# Nanobody Replacements Against a STAS/SEC14 Domain-Containing Protein from Hymenobacter

Target, a STAS/SEC14 domain-containing protein from Hymenobacter: MQPHYLSAPGSPNYCQLLYDTDRQWLRVTWQGFVGPEQAREGALAGLQMLQQLHCAYLLNDNSRLEGPWFDSLFWLSHEWGPAAAQAGLRFVAHVAQAQTLVTAYTPTPAHQIFKQFEIQIFDESAEAVEWLSTCQAQEQ

Starting nanobody: QVQLVESGGGLVQPRGSLRLSCAASGFKYPPYLMSWYRQAPGKEREMVSTIGRKGSSTNYSDSVKGRFTISRDNAKNTVYLHMNSLKPEDTAVYYCNALGSPPGPWGQGTQVTVSS

Every structure and binding effect described here is computed; none has been measured. Residues are numbered sequentially along each chain shown.

## Thr50 to Tyr with Gly100 to Ser

When you have a moment, how does the variant carrying Thr50 to Tyr and Gly100 to Ser compare with the starting design in its affinity for the target?

Result: It is predicted to outperform the starting design by a plain margin, so both replacements are carried forward and this variant becomes the parent. Thr50, in the second CDR loop, only grazes the target's Val102, whereas Tyr50 packs against Leu101 and Val102. In the third CDR loop, residue 100 makes only slight contact before and after. Elsewhere, the binder's Pro30 gains a backbone hydrogen bond to Gln120, and its Pro103 loses packing on His111. The larger apolar surface of Tyr50 may help, but the two replacements are not separated.

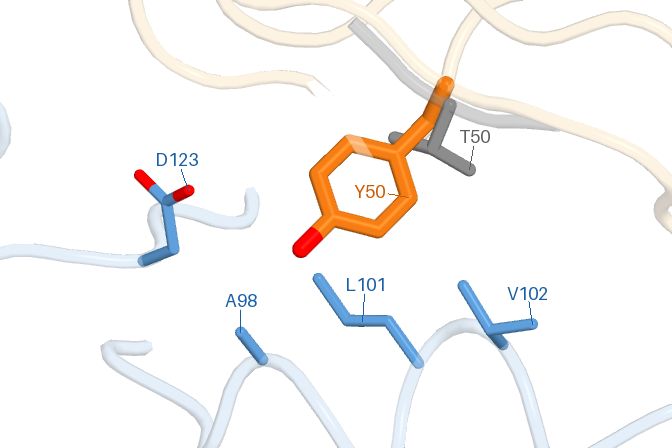
Close-up of Thr50 to Tyr near target residues Ala98, Leu101, Val102 and Asp123, with the old side chain gray, the new one orange and the target blue. In every panel, a dashed line is a polar contact in that particular model; the discussion ignores those that don't recur across predictions.

## Tyr29 to Val with Tyr50 to His

Is binding lost with Tyr29 to Val and Tyr50 to His?

Result: Yes, predicted binding declines by a large margin, and the parent is unchanged. Tyr29, in the first CDR loop, packs on the target's Phe91, Glu118, Cys135 and Gln138, and its side chain hydrogen-bonds to Glu139. Tyr50 rests on Leu101 and Val102. The variant has no reliable predicted placement, so its new contacts cannot be read. Valine has neither an aromatic ring nor a hydrogen-bonding group, a likely handicap at position 29, though the pair leaves the blame undivided.

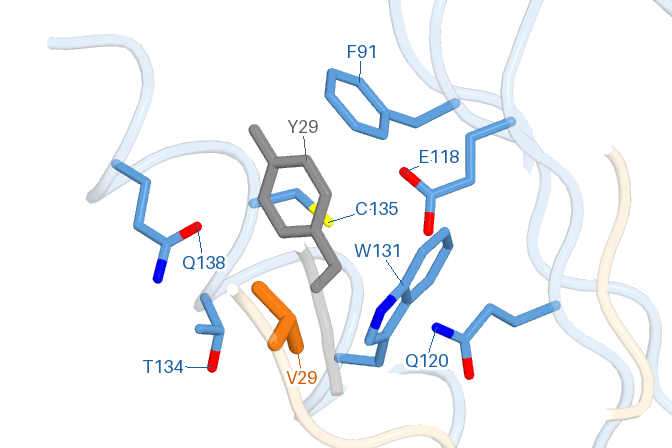
Close-up of Tyr29 to Val near target residues Phe91, Glu118, Cys135 and Gln138.

## Tyr32 to Ile with Leu99 to Asn

Is the variant with Tyr32 to Ile and Leu99 to Asn predicted to strengthen or weaken binding to the target?

Result: It is predicted to weaken it greatly, and the parent stays. Tyr32, in the first CDR loop, packs on the target's Phe122 and Glu127, while its backbone hydrogen-bonds to Gln120. Leu99, in the third, packs on Ile121 and pairs with it backbone to backbone. The model cannot settle on a position for the variant. Asparagine is polar where leucine offers an apolar surface to Ile121, which probably suits that spot less well, but either replacement could be responsible.

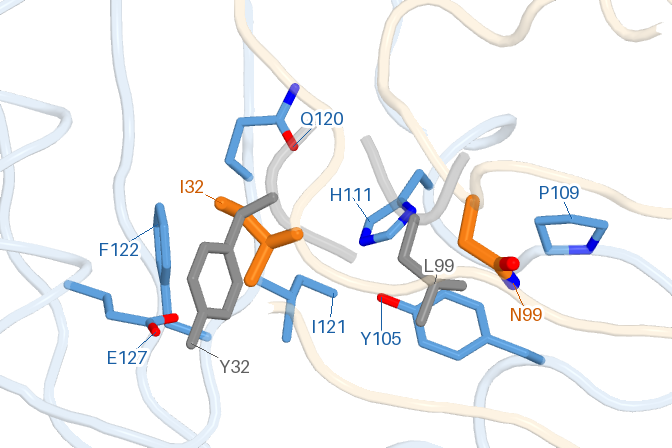
Close-up of Tyr32 to Ile and Leu99 to Asn near target residues Gln120, Ile121, Phe122 and Glu127.

## Leu33 to Val

How would binding to the target shift if the binder took on Leu33 to Val?

Result: It would likely weaken, and by a large predicted margin, so the parent keeps Leu33. In the first CDR loop, Leu33 packs on the target's Ile121 and Phe122. Val33 only skims these two and Leu101, and the binder's Ser57 loses its hydrogen bond to Glu124. Valine is smaller and probably covers less of the apolar patch here. Even so, the predicted drop is larger than these modest contact changes readily explain.

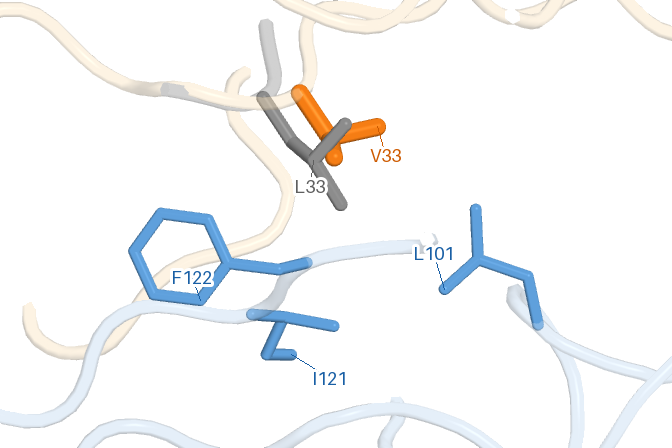
Close-up of Leu33 to Val near target residues Leu101, Ile121 and Phe122.

## Pro30 to Phe with Pro31 to Lys

If the variant with Pro30 to Phe and Pro31 to Lys were made, would it lose grip on the target?

Result: Yes, its grip is predicted to loosen greatly, and the parent is retained. Both prolines sit in the first CDR loop. The backbone of Pro30 hydrogen-bonds to the target's Gln120, and Pro31 lightly touches the same residue. No dependable arrangement emerges for the variant. Phenylalanine adds bulk and lysine adds charge, and either might disturb this stretch, but the contacts do not show which matters.

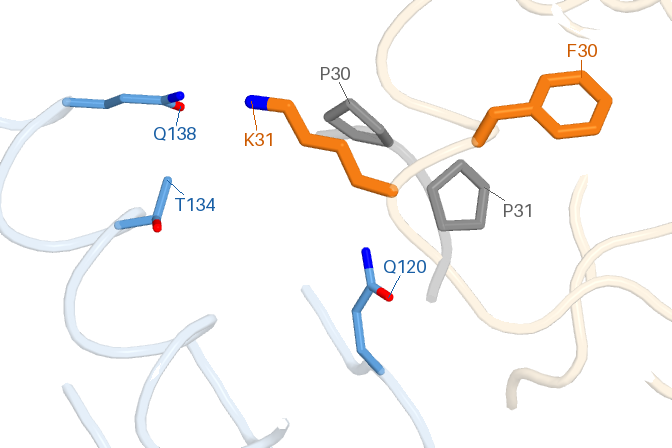
Close-up of Pro30 to Phe and Pro31 to Lys near target residues Gln120, Thr134 and Gln138, with the variant laid onto the earlier design's pose.

## Tyr29 to Asp

How does the Tyr29 to Asp variant compare with the parent in its affinity for the target?

Result: It is predicted to fall far short of the parent, which remains in place. This replacement tests position 29 alone. Tyr29 packs among the target's Phe91, Glu118, Cys135 and Gln138 and hydrogen-bonds to Glu139; with aspartate there, the predicted placement is no longer trustworthy. Aspartate gives up the aromatic ring and brings a negative charge to a site with two glutamates, so both lost packing and repulsion are plausible causes.

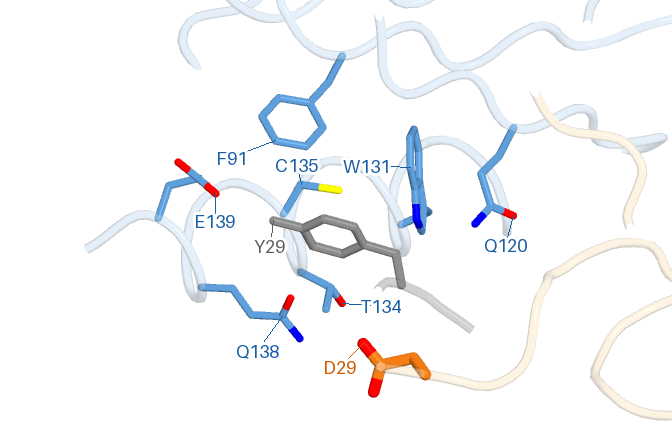
Close-up of Tyr29 to Asp near target residues Phe91, Cys135, Gln138 and Glu139, with the variant laid onto the earlier design's pose.

## Lys54 to Gly with Ser57 to Asp

Is binding lost with Lys54 to Gly and Ser57 to Asp?

Result: Yes, predicted binding declines plainly, though not drastically, and the parent is kept. Both residues belong to the second CDR loop. Lys54 lies lightly against the target's Glu127 and Glu130, and Gly54 makes no lasting contact. Ser57 hydrogen-bonds to Asp123 and Glu124, whereas Asp57 places its negative charge close to Asp123 and Glu127. Removing a positive charge and adding a negative one probably both count against the variant on this acidic surface, but their shares are unknown.

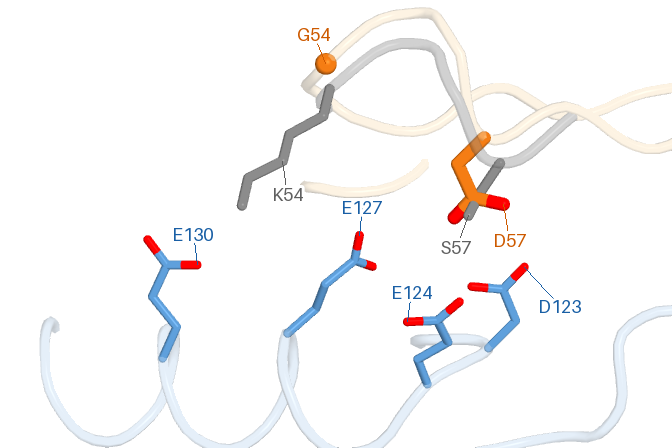
Close-up of Lys54 to Gly and Ser57 to Asp near target residues Asp123, Glu124, Glu127 and Glu130.

## Tyr32 to Val with Leu33 to Phe

Is the variant with Tyr32 to Val and Leu33 to Phe predicted to strengthen or weaken binding to the target?

Result: It is predicted to weaken it by a plain margin, so the parent does not change. Val32 still packs on the target's Phe122 but gives up Glu127 and the backbone hydrogen bond to Gln120. Phe33 reaches more of the target than Leu33 does, adding Ala98, Leu101 and Asp123. The whole pose shifts, however, and the binder's Tyr29 loses its packing on Phe91 and Glu118. The wider contact of Phe33 probably does not make up for what is lost around it.

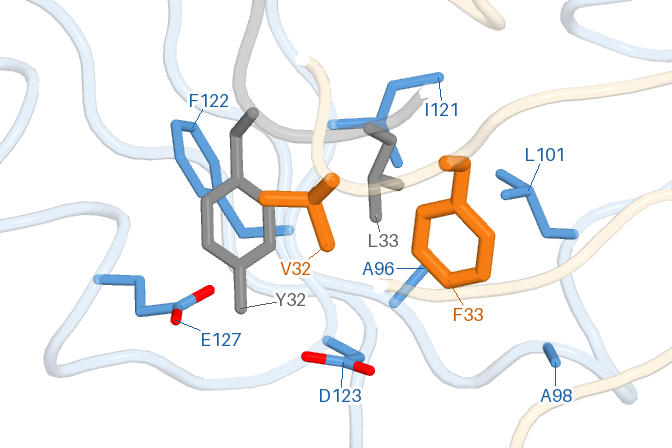
Close-up of Tyr32 to Val and Leu33 to Phe near target residues Ala98, Leu101, Phe122 and Glu127.

## Tyr32 to Phe with Leu33 to Arg

How would binding to the target shift if the binder took on Tyr32 to Phe and Leu33 to Arg?

Result: It would likely weaken, with a large predicted loss, and the parent stands. Tyr32 packs on the target's Phe122 and Glu127, and Leu33 on Ile121 and Phe122. The variant yields no pose that can be relied on. Phenylalanine keeps the ring and loses only the hydroxyl, while arginine sets a long, charged side chain against an apolar patch. That mismatch may contribute, but the pair cannot be split.

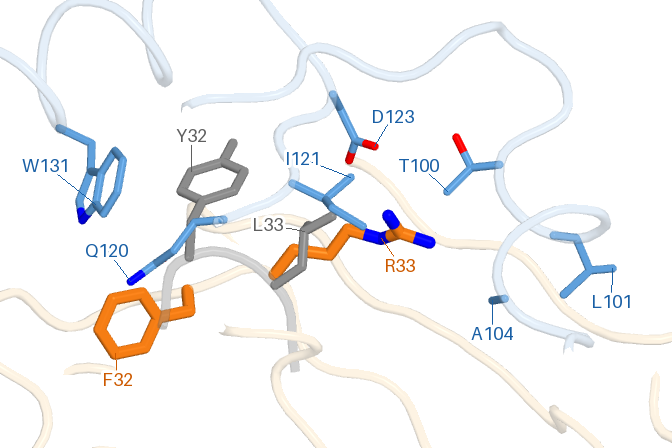
Close-up of Tyr32 to Phe and Leu33 to Arg near target residues Leu101, Gln120, Ile121 and Asp123.

## Asn97 to Asp with Ser101 to Glu

If the variant with Asn97 to Asp and Ser101 to Glu were made, would it lose grip on the target?

Result: Yes, its grip is predicted to loosen plainly, and the parent holds its place. Both positions are in the third CDR loop. Asn97 has no lasting contact with the target, and Asp97 merely brushes His111. The side chain of Ser101 hydrogen-bonds to the backbone of His111; with Glu101, only the binder's backbone bonds to that residue. Glu101 keeps the backbone pairing with Ile119 but lies near Glu118, so repulsion between like charges is a plausible cost.

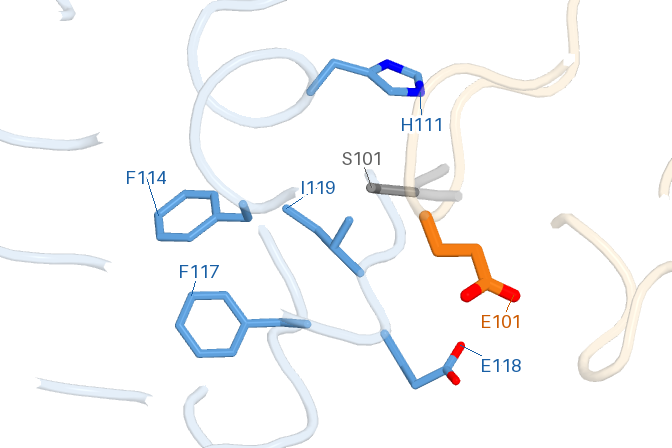
Close-up of Ser101 to Glu near target residues His111, Glu118 and Ile119.

## Pro31 to Ile with Leu33 to Val

How does the variant with Pro31 to Ile and Leu33 to Val compare with the parent in its affinity for the target?

Result: It is predicted to outperform the parent by a large margin, so both replacements are carried forward in a new parent. Ile31 grazes the target's Gln120 just as Pro31 does, and Val33 packs on Phe122 but no longer on Ile121. The gains lie nearby: the backbones of Lys28 and Pro30 hydrogen-bond to Gln138 and Trp131, and Pro30 packs on Thr134. Val33 alone is predicted to be harmful, so its effect appears to depend on context. Ile31 has not been tried alone, and the contacts do not fully explain the gain.

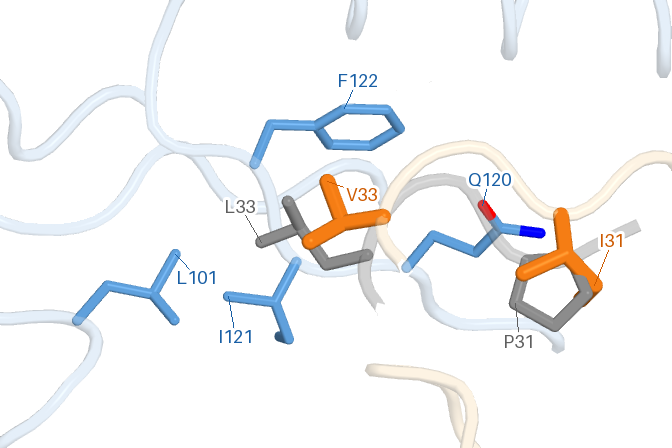
Close-up of Pro31 to Ile and Leu33 to Val near target residues Leu101, Gln120, Ile121 and Phe122.

## Val33 to Thr

Is binding lost with Val33 to Thr?

Result: No, it is gained: predicted binding improves plainly, and the variant with Thr33 becomes the parent. Val33 packs on the target's Phe122. Thr33 gives up that packing, and its side chain hydrogen-bonds to the backbone of Ile121 instead. The two side chains are similar in size, so the added hydroxyl is the likely source of the gain.

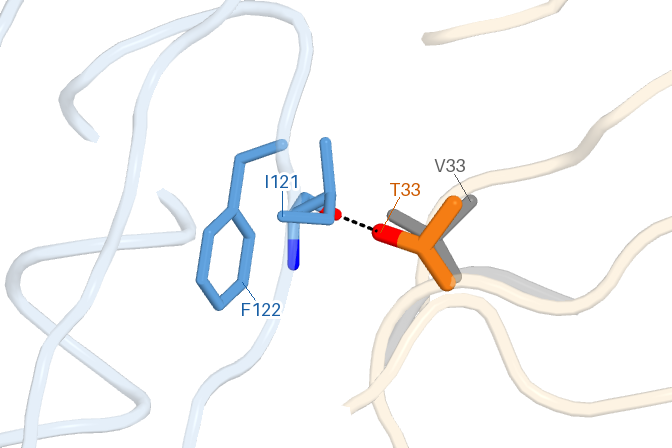
Close-up of Val33 to Thr near target residues Ile121 and Phe122.

## Ile31 to Pro with Tyr50 to Thr

Is the variant with Ile31 to Pro and Tyr50 to Thr predicted to strengthen or weaken binding to the target?

Result: Neither; predicted binding stays about the same, and the parent is left as it is. Position 31 grazes the target's Gln120 with either residue. Tyr50 packs on Leu101, Val102 and Asp123 and hydrogen-bonds to Asp123, while Thr50 keeps only the packing on Leu101. In exchange, the binder's Tyr32 hydrogen-bonds to Glu130 and its Asn59 to Asp123. These new bonds may offset the lost tyrosine contacts.

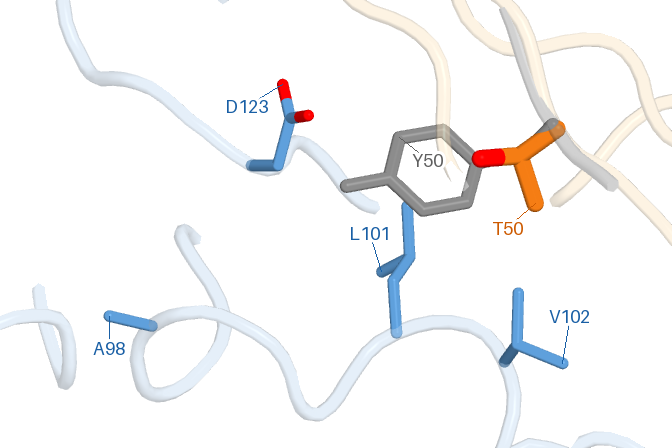
Close-up of Tyr50 to Thr near target residues Ala98, Leu101, Val102 and Asp123.

## Tyr29 to Ala

How would binding to the target shift if the binder took on Tyr29 to Ala?

Result: It would likely weaken, again by a large predicted margin, and the parent keeps Tyr29. Tyr29 packs on the target's Phe91, Glu118, Cys135, Gln138 and Glu139, and hydrogen-bonds to Glu139. Ala29 just touches Gln138, and the neighboring Lys28 loses its backbone hydrogen bond to that residue. Alanine brings no charge, so repulsion cannot be the cause here; the missing ring and hydroxyl are the likelier explanation.

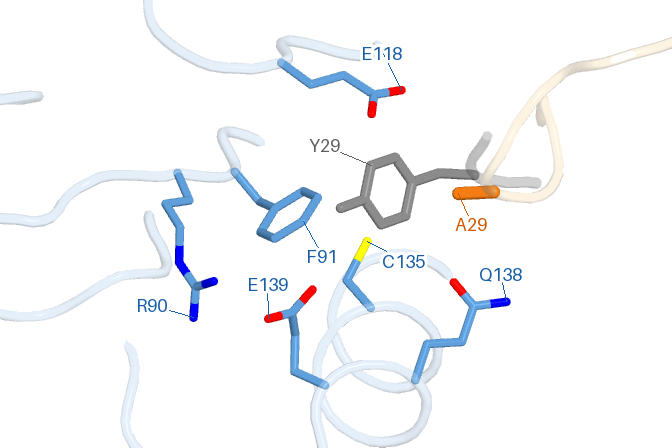
Close-up of Tyr29 to Ala near target residues Phe91, Glu118, Cys135, Gln138 and Glu139.

## Thr33 to Val with Ser101 to Asn

If the variant with Thr33 to Val and Ser101 to Asn were made, would it lose grip on the target?

Result: Yes, its grip is predicted to loosen plainly, so the parent remains. Val33 returns to packing on the target's Phe122 and loses the side-chain hydrogen bond to the backbone of Ile121. Asn101 still packs on His111 and Ile119 and keeps its backbone pairing with Ile119, but the side-chain hydrogen bond to the backbone of His111 disappears. Losing two polar contacts probably explains the decline, without showing which matters more.

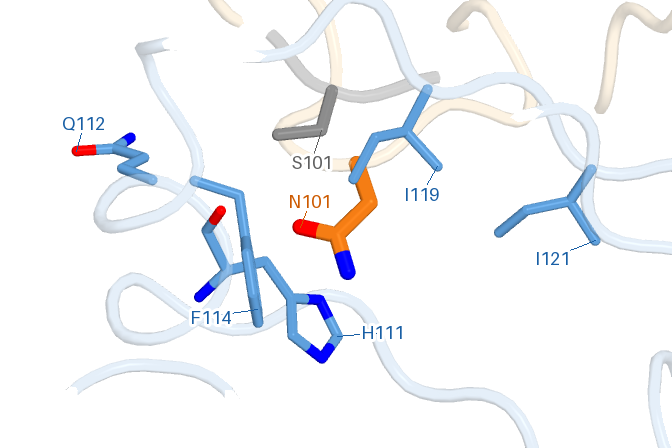
Close-up of Ser101 to Asn near target residues His111, Gln112 and Ile119.

## Ile31 to Thr

How does the Ile31 to Thr variant compare with the parent in its affinity for the target?

Result: It is predicted to match the parent closely, and the parent keeps Ile31. Both side chains make only slight contact with the target's Gln120. With so little surface involved, exchanging an apolar side chain for a smaller polar one probably has little to act on.

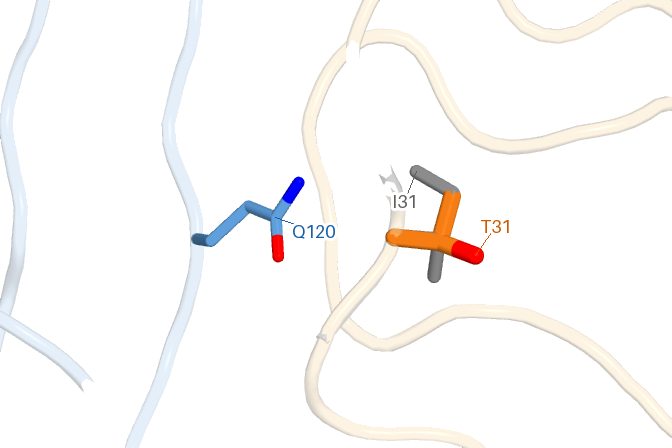
Close-up of Ile31 to Thr near target residue Gln120.

## The Best Design

The best design is the last parent, which differs from the starting nanobody by Ile31, Thr33, Tyr50 and Ser100. Its predicted binding is far better than that of the starting design.

Best design: QVQLVESGGGLVQPRGSLRLSCAASGFKYPIYTMSWYRQAPGKEREMVSYIGRKGSSTNYSDSVKGRFTISRDNAKNTVYLHMNSLKPEDTAVYYCNALSSPPGPWGQGTQVTVSS

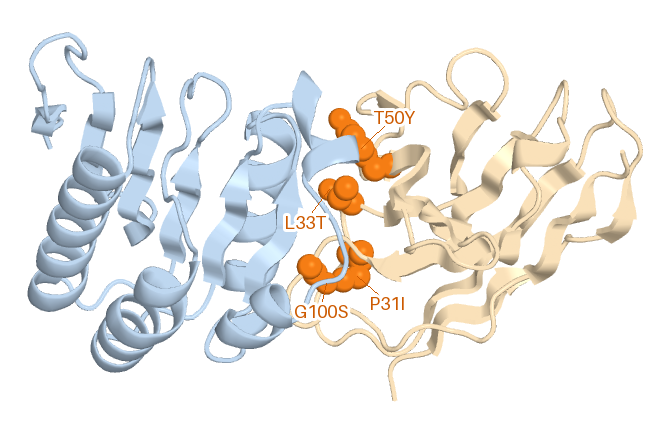
The whole final complex, with the target pale blue, the binder pale orange and the side chains that differ from the start shown as orange spheres.

## What This Target Wants from a Binder

The predictions favor a tyrosine at position 29 above all. It fills a site formed by the target's Phe91, Glu118, Cys135 and Gln138 and hydrogen-bonds to Glu139. Aspartate and alanine, each tested alone, are both predicted to cost a great deal.

Tyrosine also looks best at position 32, beside Phe122 and Glu127. Isoleucine, valine and phenylalanine all accompany weaker predictions, but always with a second replacement. Position 33 depends on its surroundings: valine is harmful in one parent and part of a large gain in another. Threonine, which can hydrogen-bond to the backbone of Ile121, is the best choice seen in the final setting.

In the third CDR loop, the contacts favor an apolar Leu99 against Ile121 and a small, hydrogen-bonding Ser101 near His111 and Ile119. Replacements at both positions were tested only in pairs, so this advice is less certain.

The target's Asp123, Glu124, Glu127 and Glu130 form an acidic edge. Lys54 and Ser57 appear to suit it, and added negative charge is best avoided there, as it is near Glu118 and Glu139. Position 31 tolerates isoleucine or threonine, and proline too when paired with Thr50. The case for Tyr50 is open, since that same pair performs about as well as the parent.